# A minibinder against carboxymethylenebutenolidase from Hyphomicrobiales

Target sequence: MSITRRNLLIGAAIAASSTAQAQQDKSISMPVTAQRNAFKSGGKAIAVETFQGSGTSPRPTLLMLHGADGLSYNSQYREAARDVAAAGYQVHLVHYLDRTGERRASFSTLFQNFMPWMSTVQDALTFAANHPGANPGRIGIVGISLGAALGLAVSSTDPRVKALVNYFGPLPQGAIATTSRLPPTLVLHGSADPIVPVANAYAVEALLRQQNVPHEVKVYPGQGHGFRGAAEEDATRRALAFLQRHLAGNTASMGSGPLSVDG

Starting binder: DDDDDDDAYLEELFIALIYIQPIMVGLSEKDLKIIEKIAKKSKNAEELVEKLEKAGLDFNDKQKKSFKKFKKKAKKIEEKKK

Here is the predicted structure of the unmutated complex.
């Protein structure tokens, strides 16, 4: 049978309206290619899944940093990477747990592994800057949960990060460099998050205000550690708009020139 | 009960990142290695609290405040498991 058995989800996967809508969106959207790459970090081979839509290069580039659950148990990171790539980005889903050989982050080794993971994310920035089709001056990070903490920590020390999207991450205060300024940052958090209390979003906001850094904060009433329904759609829309403003687009935004008078 | 274990696992990981990681700033290299070794031998956050208290590390006032918050949160997580 020349058709892969998994591709027959056409008939079997039509179970809910959201599933059917996602299938149709994939069928009418621009093709997104996925390619497995690798780079070396601390003597380890680090896998990267690179997602890219059709279109012209160079492109703005994103590192996507997964949560503590890793990539073996959650396909939603790949789905998000495809959606962002379809919007015109080169997206690298970084398997940073390969640095330490774990399938998910572990409480018992967190303190030994956080700094190695930061260095692996920095090595991923080098990989991304040198990847075909990249614009090295337009690299951002989208971090989810633990990945958002890593994104904050790395962005505080590495000026190559030009924009940061923080999905419900804790503030890793001990790992934040005091000598450098965070990039433009978007914070997305649920008010009822039982894992990472929303106070962490407000702590990040306070840091960004103290540094006089462009930022946006959206707290979703009643949402937990992950967004559903209208909140999930709104978060995606805000993330893409923020990245367009601070990474992909120009900075001729509001209030600085003739455009603000009568465009 | 796998869902309960996953919730406790995530909560313990993040309270350690929020409240213990900042304590490590400013400690001697020797004291940092002590914390790392104790964490590797600790099965959960409450056991980490117990072992860190026995180790008698010389915390300043800010570190003590953060440790107190960690201890309180660790106790709550263990109570949820019952």
């Amino acid at each position: 049978m020349s058709i892969t058995r998994r591709n027959l989800l056409i008939g079997a996967a039509i179970a809910a309206s959201s599933t059917a809508q996602a299938q149709q969106d994939k069928s009418i959207s621009m093709p997104v290619t996925a390619q497995r790459n690798a780079f070396k970090s601390g003597g380890k081979a680090i896998a990267v899944e690179t997602f890219q839509g059709s279109g012209t290069s160079p492109r703005p580039t994103l590192l996507m940093l997964h949560g503590a659950d890793g990539l073996s148990y959650n396909s939603q990171y790949r789905e998000a990477a495809r959606d962002v790539a379809a919007a015109g980005y080169q997206v690298h889903l970084v398997h940073y747990l390969d640095r330490t050989g774990e399938r998910r982050a572990s409480f018992s080794t967190l303190f030994q592994n956080f700094m190695p993971w930061m260095s692996t994310v920095q090595d991923a920035l080098t990989f991304a800057a040198n990847h075909p089709g990249a614009n090295p001056g337009r690299i951002g990070i989208v971090g989810i949960s633990l990945g958002a903490a890593l994104g904050l920590a790395v962005s505080s020390t590495d000026p190559r990060v030009k924009a940061l999207v923080n999905y419900f991450g804790p503030l890793p205060q001990g790992a934040i460099a005091t000598t450098s300024r965070l990039p433009p940052t978007l914070v997305l958090h649920g008010s009822a998050d039982p894992i990472v209390p929303v106070a962490n979003a407000y702590a990040v906001e306070a840091l960004l205000r103290q540094q006089n850094v462009p930022h946006e904060v959206k707290v979703y009433p009643g949402q937990g550690h992950g967004f559903r329904g209208a909140a999930e759609e709104d978060a995606t829309r805000r993330a893409l708009a923020f990245l367009q403003r601070h990474l992909a687009g120009n900075t001729a935004s509001m209030g600085s020139g003739p455009l603000s008078v009568d465009g | 009960d796998d869902d309960d274990d996953d919730d406790a696992y995530l909560e313990e990981l993040f309270i350690a990142l929020i409240y213990i990681q900042p304590i490590m700033v400013g400690l001697s290299e020797k004291d940092l290695k002590i914390i790392e070794k104790i964490a590797k031998k600790s099965k959960n956050a409450e056991e980490l609290v117990e072992k860190l208290e026995k180790a008698g590390l010389d915390f300043n006032d800010k570190q003590k405040k953060s440790f107190k918050k960690f201890k309180k949160k660790a106790k709550k997580i263990e109570e949820k498991k019952k």

All structures and effects here are computed predictions, and none has been confirmed by experiment.

## Helix 1 beside the target's Phe107 and Phe111

The first variant is Glu12→Asp + Ala16→Val in the binder. Both original residues lie against target Phe107, and Ala16 also meets Phe111. Compared with the running best, here the starting design, the pair is predicted to reduce affinity. The old contacts survive and Val16 adds target Leu110, so the contacts do not explain the loss. Aspartate and valine both suit a helix less well than the residues they replace, which may contribute.

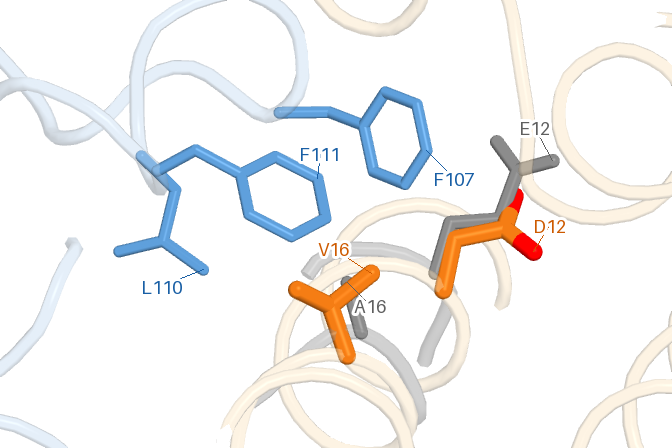
Glu12→Asp + Ala16→Val by target Phe107, Leu110 and Phe111, with old side chains gray, new ones orange and target residues blue. Throughout, dashed lines are the polar contacts of just the one model drawn; only those that persist from model to model count as bonds in the text.

Ile20→Val + Gln21→Phe changes an isoleucine resting on target Phe111 and a glutamine that only grazes Phe111 and Gly174. Relative to the running best, the pair strengthens the predicted association, and both mutations are carried forward. Val20 keeps its contact, while Phe21 settles against target Leu110, Phe111, Phe114 and Ala175. An aromatic ring plausibly suits this hydrophobic patch better than a polar amide, though neither mutation is tested alone.

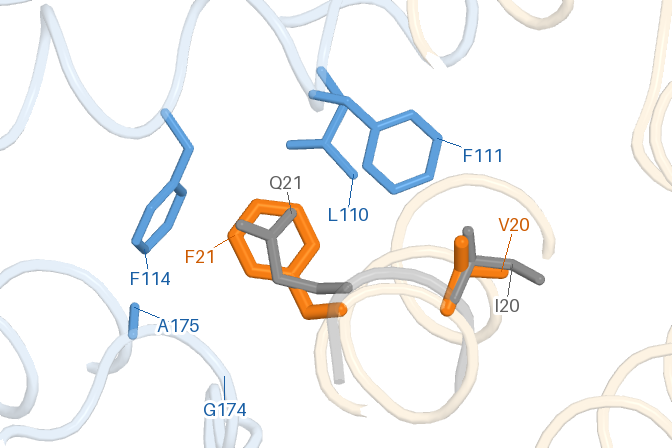
Ile20→Val + Gln21→Phe with target Leu110, Phe111, Phe114, Gly174 and Ala175.

## Along the target's Arg104–Gln112 stretch

Tyr9→Phe + Leu48→Ile alters two binder helices. Tyr9 lies against target Arg104 and Ala105 and hydrogen-bonds to the Ala105 backbone; Leu48, in helix 3, touches Phe107 and Phe111. Next to the running best, the variant is predicted to bind worse. Phe9, lacking the hydroxyl, loses the hydrogen bond and shifts to target Ser106 and Phe107, while Ile48 keeps only Phe107. Either change could be responsible.

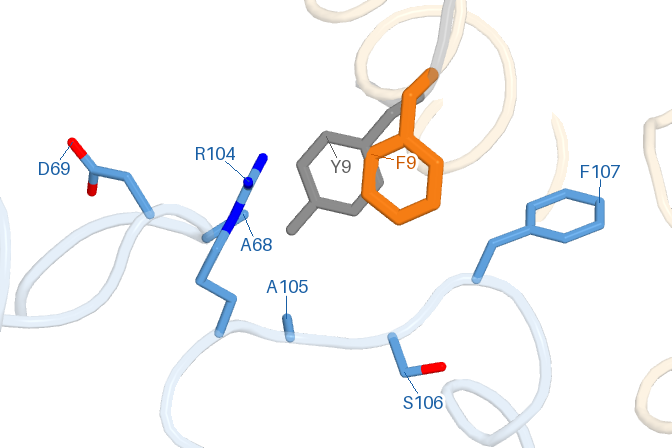
Tyr9→Phe near target Ala68, Asp69 and Arg104 through Phe107.

Tyr9→Glu + Leu13→Gln replaces the same tyrosine and a leucine that contacts target Ala105 and Leu110. Compared with the running best, it is expected to lower affinity. Glu9 finds no lasting partner. Gln13 takes over a hydrogen bond to the Ala105 backbone and meets Ser106 and Phe107, but leaves Leu110. That bond apparently cannot make up for two large side chains becoming more polar.

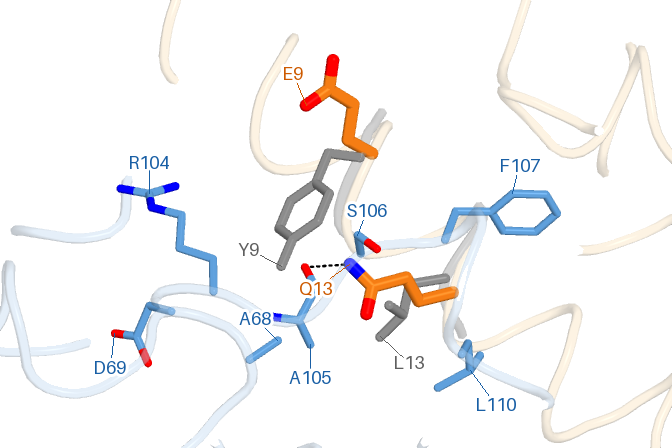
Tyr9→Glu + Leu13→Gln among target Arg104, Ala105, Ser106, Phe107 and Leu110.

Tyr9→Met + Glu36→Tyr again removes Tyr9 from target Arg104 and Ala105, and changes a helix 2 glutamate that touches Gln112. The modelled association is essentially unaltered, and the running best stays. Met9 makes no consistent contact, whereas Tyr36 reaches both target Phe111 and Gln112. A gain at 36 may offset a loss at 9, or Tyr9 may matter less than its contacts suggest.

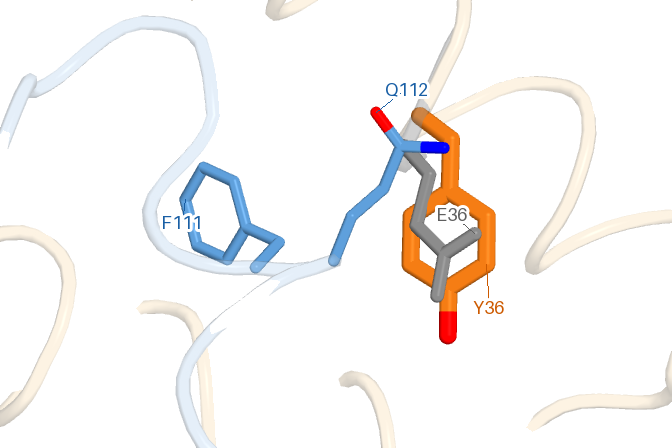
Glu36→Tyr beside target Phe111 and Gln112.

## The middle of helix 1

In Glu12→Val + Phe14→Gln + Val25→Leu, the original Glu12 touches target Phe107 and Val25 touches Gly174. Phe14 sits in a pocket formed by target Ser145, Leu146, Pro170, Ile195 and Val196. Next to the running best, the variant is predicted to bind far worse. Its position on the target is too uncertain for new contacts to be read. A polar glutamine in that mostly hydrophobic pocket is the likeliest cause, but the other two mutations cannot be excluded.

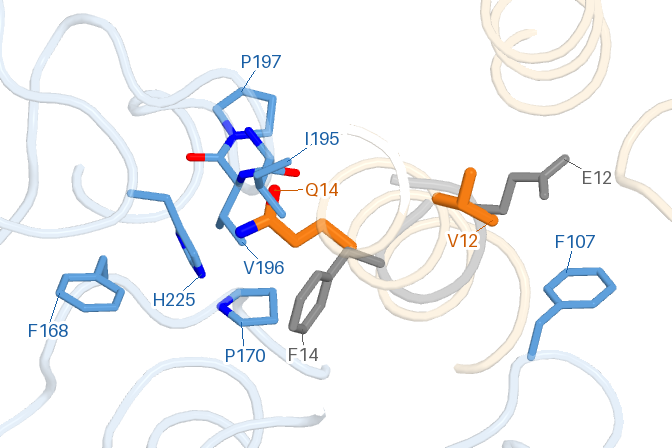
Glu12→Val + Phe14→Gln, overlaid on the earlier design's pose, with target Phe107, Pro170, Ile195 and Val196.

Ala16→Val + Leu17→Val changes the alanine by target Phe107 and Phe111 and a leucine that contacts Phe114 and Pro172. Compared with the running best, it is predicted to reduce affinity. Val16 again adds target Leu110, and the shorter Val17 trades Phe114 for Pro170. Adjacent β-branched residues may strain the helix. Both variants containing Val16 fall behind, which casts suspicion on it without isolating it.

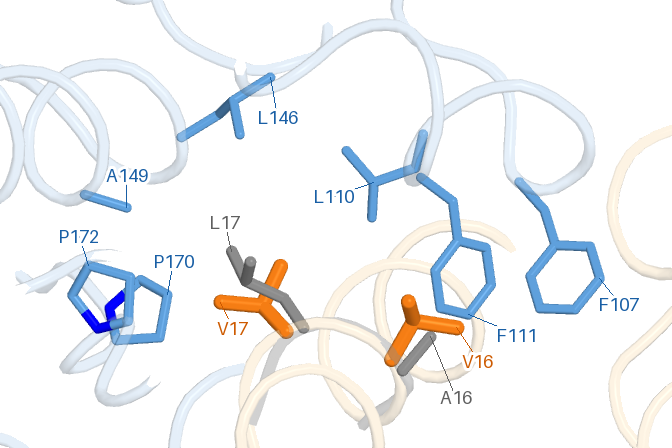
Ala16→Val + Leu17→Val near target Phe107, Leu110, Phe111, Pro170 and Pro172.

## The binder's N-terminal end and the Ile195 pocket

Asp6→Arg + Glu11→Arg + Ala45→Ile replaces two acidic residues and an alanine. Binder Asp6 forms a salt bridge with target Arg104 and a backbone hydrogen bond to the target's Arg6; Glu11 touches Ile195, and Ala45 touches Phe107. Relative to the running best, the predicted association strengthens, and all three are carried forward.

Binder Arg6 now pairs with target Asp69, despite lying near the like-charged target Arg6. Arg11 keeps Ile195 and adds a hydrogen bond to the Pro194 backbone, while Ile45 offers Phe107 a larger nonpolar surface. Any of these could supply the gain.

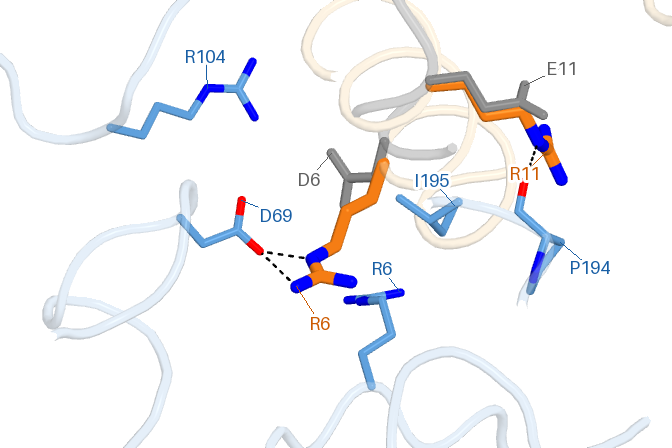
Asp6→Arg + Glu11→Arg with the target's Arg6, Asp69, Arg104, Pro194 and Ile195.

In Asp3→Glu + Lys40→Tyr, the original Asp3 hydrogen-bonds to target Thr4 and forms a salt bridge with target Arg6, while the Lys40 backbone bonds to that of Ser108. The variant is predicted to bind about as well as the running best and is not adopted. Glu3 touches only target Ser2, suggesting that the Asp3 interactions count for little. Tyr40 adds Thr109 and keeps the backbone bond, which needs no particular side chain.

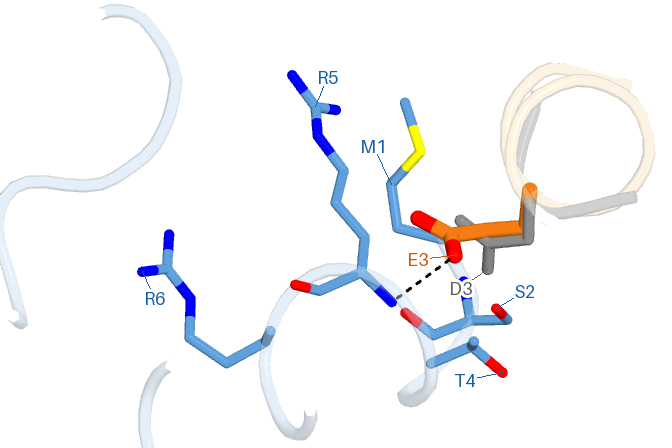
Asp3→Glu beside target Ser2, Thr4, Arg5 and Arg6.

Arg6→Glu + Phe14→Met changes the binder arginine paired with target Asp69 and the ring in the Ile195 pocket. Compared with the running best, it is expected to reduce affinity. Glu6 swaps Asp69 for a salt bridge with target Arg104, much like the starting aspartate. Met14 keeps the other pocket contacts but misses Ile195. The charge reversal, the less complete filling of the pocket, or both may be the cost.

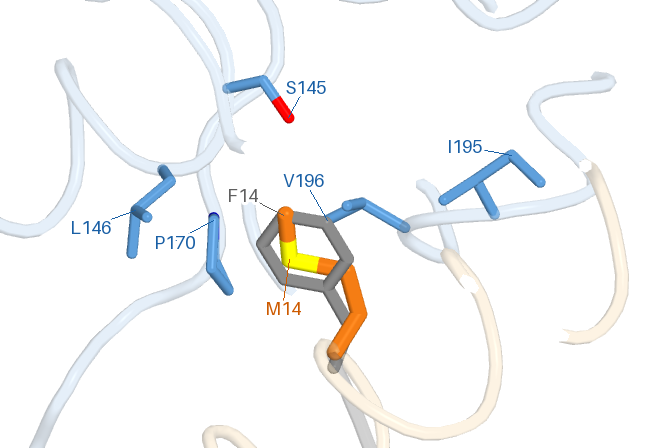
Phe14→Met among target Ser145, Leu146, Pro170, Ile195 and Val196.

Asp3→Glu + Phe14→Met combines the mutation by target Thr4 and Arg6 with the one in the pocket. Relative to the running best, it weakens the modelled association. Glu3 has no stable contact, and Met14 again misses target Ile195. Because Glu3 was tolerated earlier, Met14 is the likelier cause, though this remains an inference.

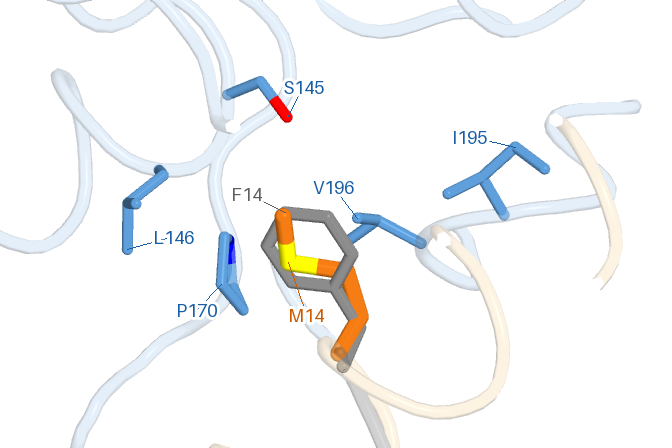
Phe14→Met in the pocket lined by target Leu146, Pro170, Ile195 and Val196.

## Helix 2, the following loop and the Pro170 surface

Leu32→Lys + Glu36→Lys changes two helix 2 residues: Leu32 has no regular target contact, and Glu36 lies against target Phe111 and Gln112. Next to the running best, the variant is predicted to bind better, and both lysines are carried forward. Their contacts match those of the old residues and so do not explain the gain. Elsewhere, binder Leu17 regains target Phe114 and Phe21 reaches Met115, while a few other contacts fade, so a small shift in pose may be involved.

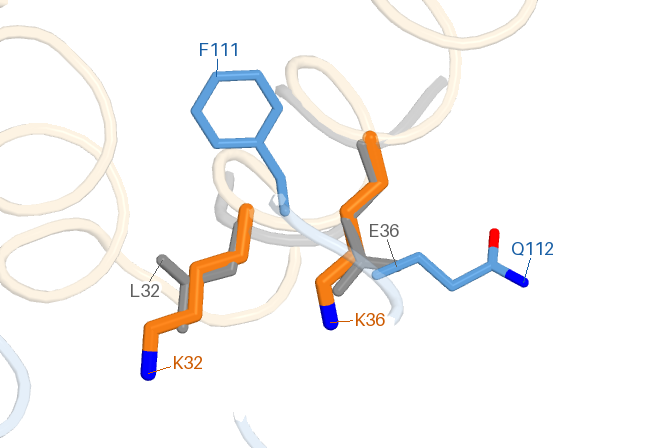
Leu32→Lys + Glu36→Lys with target Phe111 and Gln112.

Leu17→Ile + Ile18→Ser alters a leucine on target Leu110 and Phe114 and an isoleucine on Pro170. Compared with the running best, it is predicted to reduce affinity sharply. Ile17 keeps Leu110 but exchanges Phe114 for Pro170 and Pro172, and Ser18 only brushes Pro170 and Asn200. The small, polar serine probably leaves the proline poorly covered, and a β-branched residue at 17 may fit badly, as valine may have.

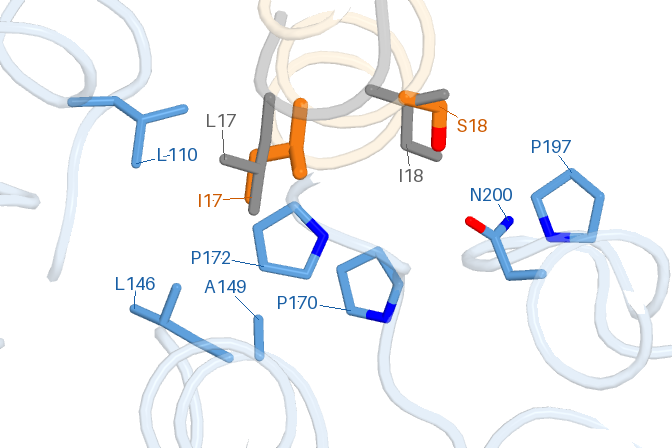
Leu17→Ile + Ile18→Ser near target Leu110, Pro170, Pro172 and Asn200.

Asp3→Glu + Lys37→Glu + Lys43→Asp involves peripheral binder residues. Asp3 now only skims target Ser2 and Ile3, Lys37 has no steady partner, and Lys43 grazes Phe107. The computed association is about the same, so the running best stands. Glu3 and Glu37 make no lasting contact and Asp43 still only grazes Phe107, which probably explains why two charge reversals matter so little.

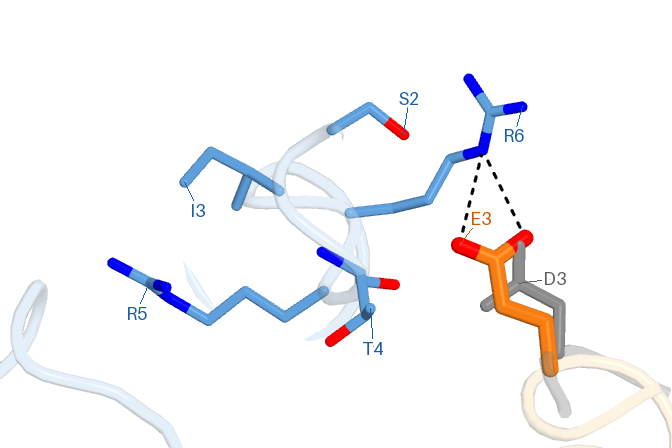
Asp3→Glu near target Ser2 through Arg6.

Phe14→Met + Asn44→Asp changes the pocket ring and a binder loop residue in faint contact with target Phe107. The variant is predicted to bind about as well as the running best and is not kept. Asp44 remains marginal, and Met14 once more misses target Ile195. Any penalty from methionine therefore seems to depend on the surrounding sequence.

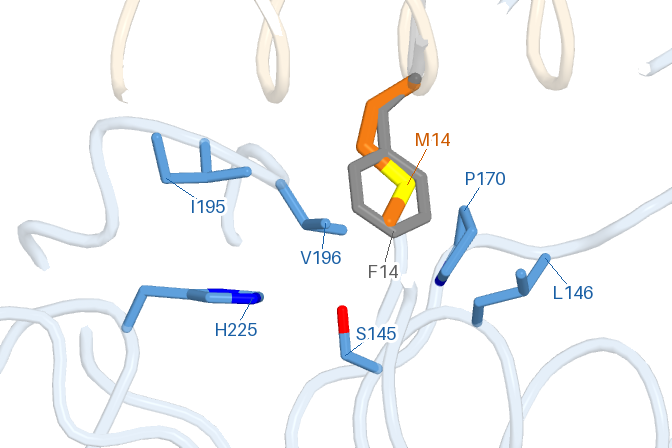
Phe14→Met with target Ser145, Leu146, Pro170, Ile195, Val196 and His225.

## The whole interface

The best design carries Asp6→Arg + Glu11→Arg + Ile20→Val + Gln21→Phe + Leu32→Lys + Glu36→Lys + Ala45→Ile. It is predicted to bind far better than the start, with a confidently modelled interface.

Final binder: DDDDDRDAYLRELFIALIYVFPIMVGLSEKDKKIIKKIAKKSKNIEELVEKLEKAGLDFNDKQKKSFKKFKKKAKKIEEKKK

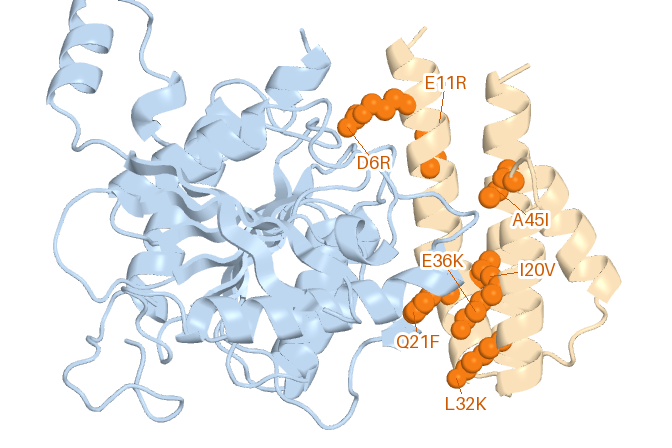
The final complex, with the target pale blue, the binder pale orange and side chains that differ from the start as orange spheres.

The predictions favor a hydrophobic face on binder helix 1: Phe14 in the pocket by target Ile195, Leu13 and Leu17 against Leu110, Ile18 on Pro170, and Phe21 among Phe111, Phe114 and Met115. Ala16 stays small, and the binder's Ile45 and Leu48 cover target Phe107. At the edges, they favor binder Arg6 paired with target Asp69, Arg11 and Tyr9 hydrogen-bonding to the target backbone, and lysines at 32 and 36. Binder positions 3, 37, 40, 43 and 44 appear tolerant.

The predictions argue against polar residues at binder positions 13, 14 and 18 and β-branched ones at 16 and 17, and methionine at 14 offers no advantage. Since every mutation comes with others, these preferences are inferred from combinations.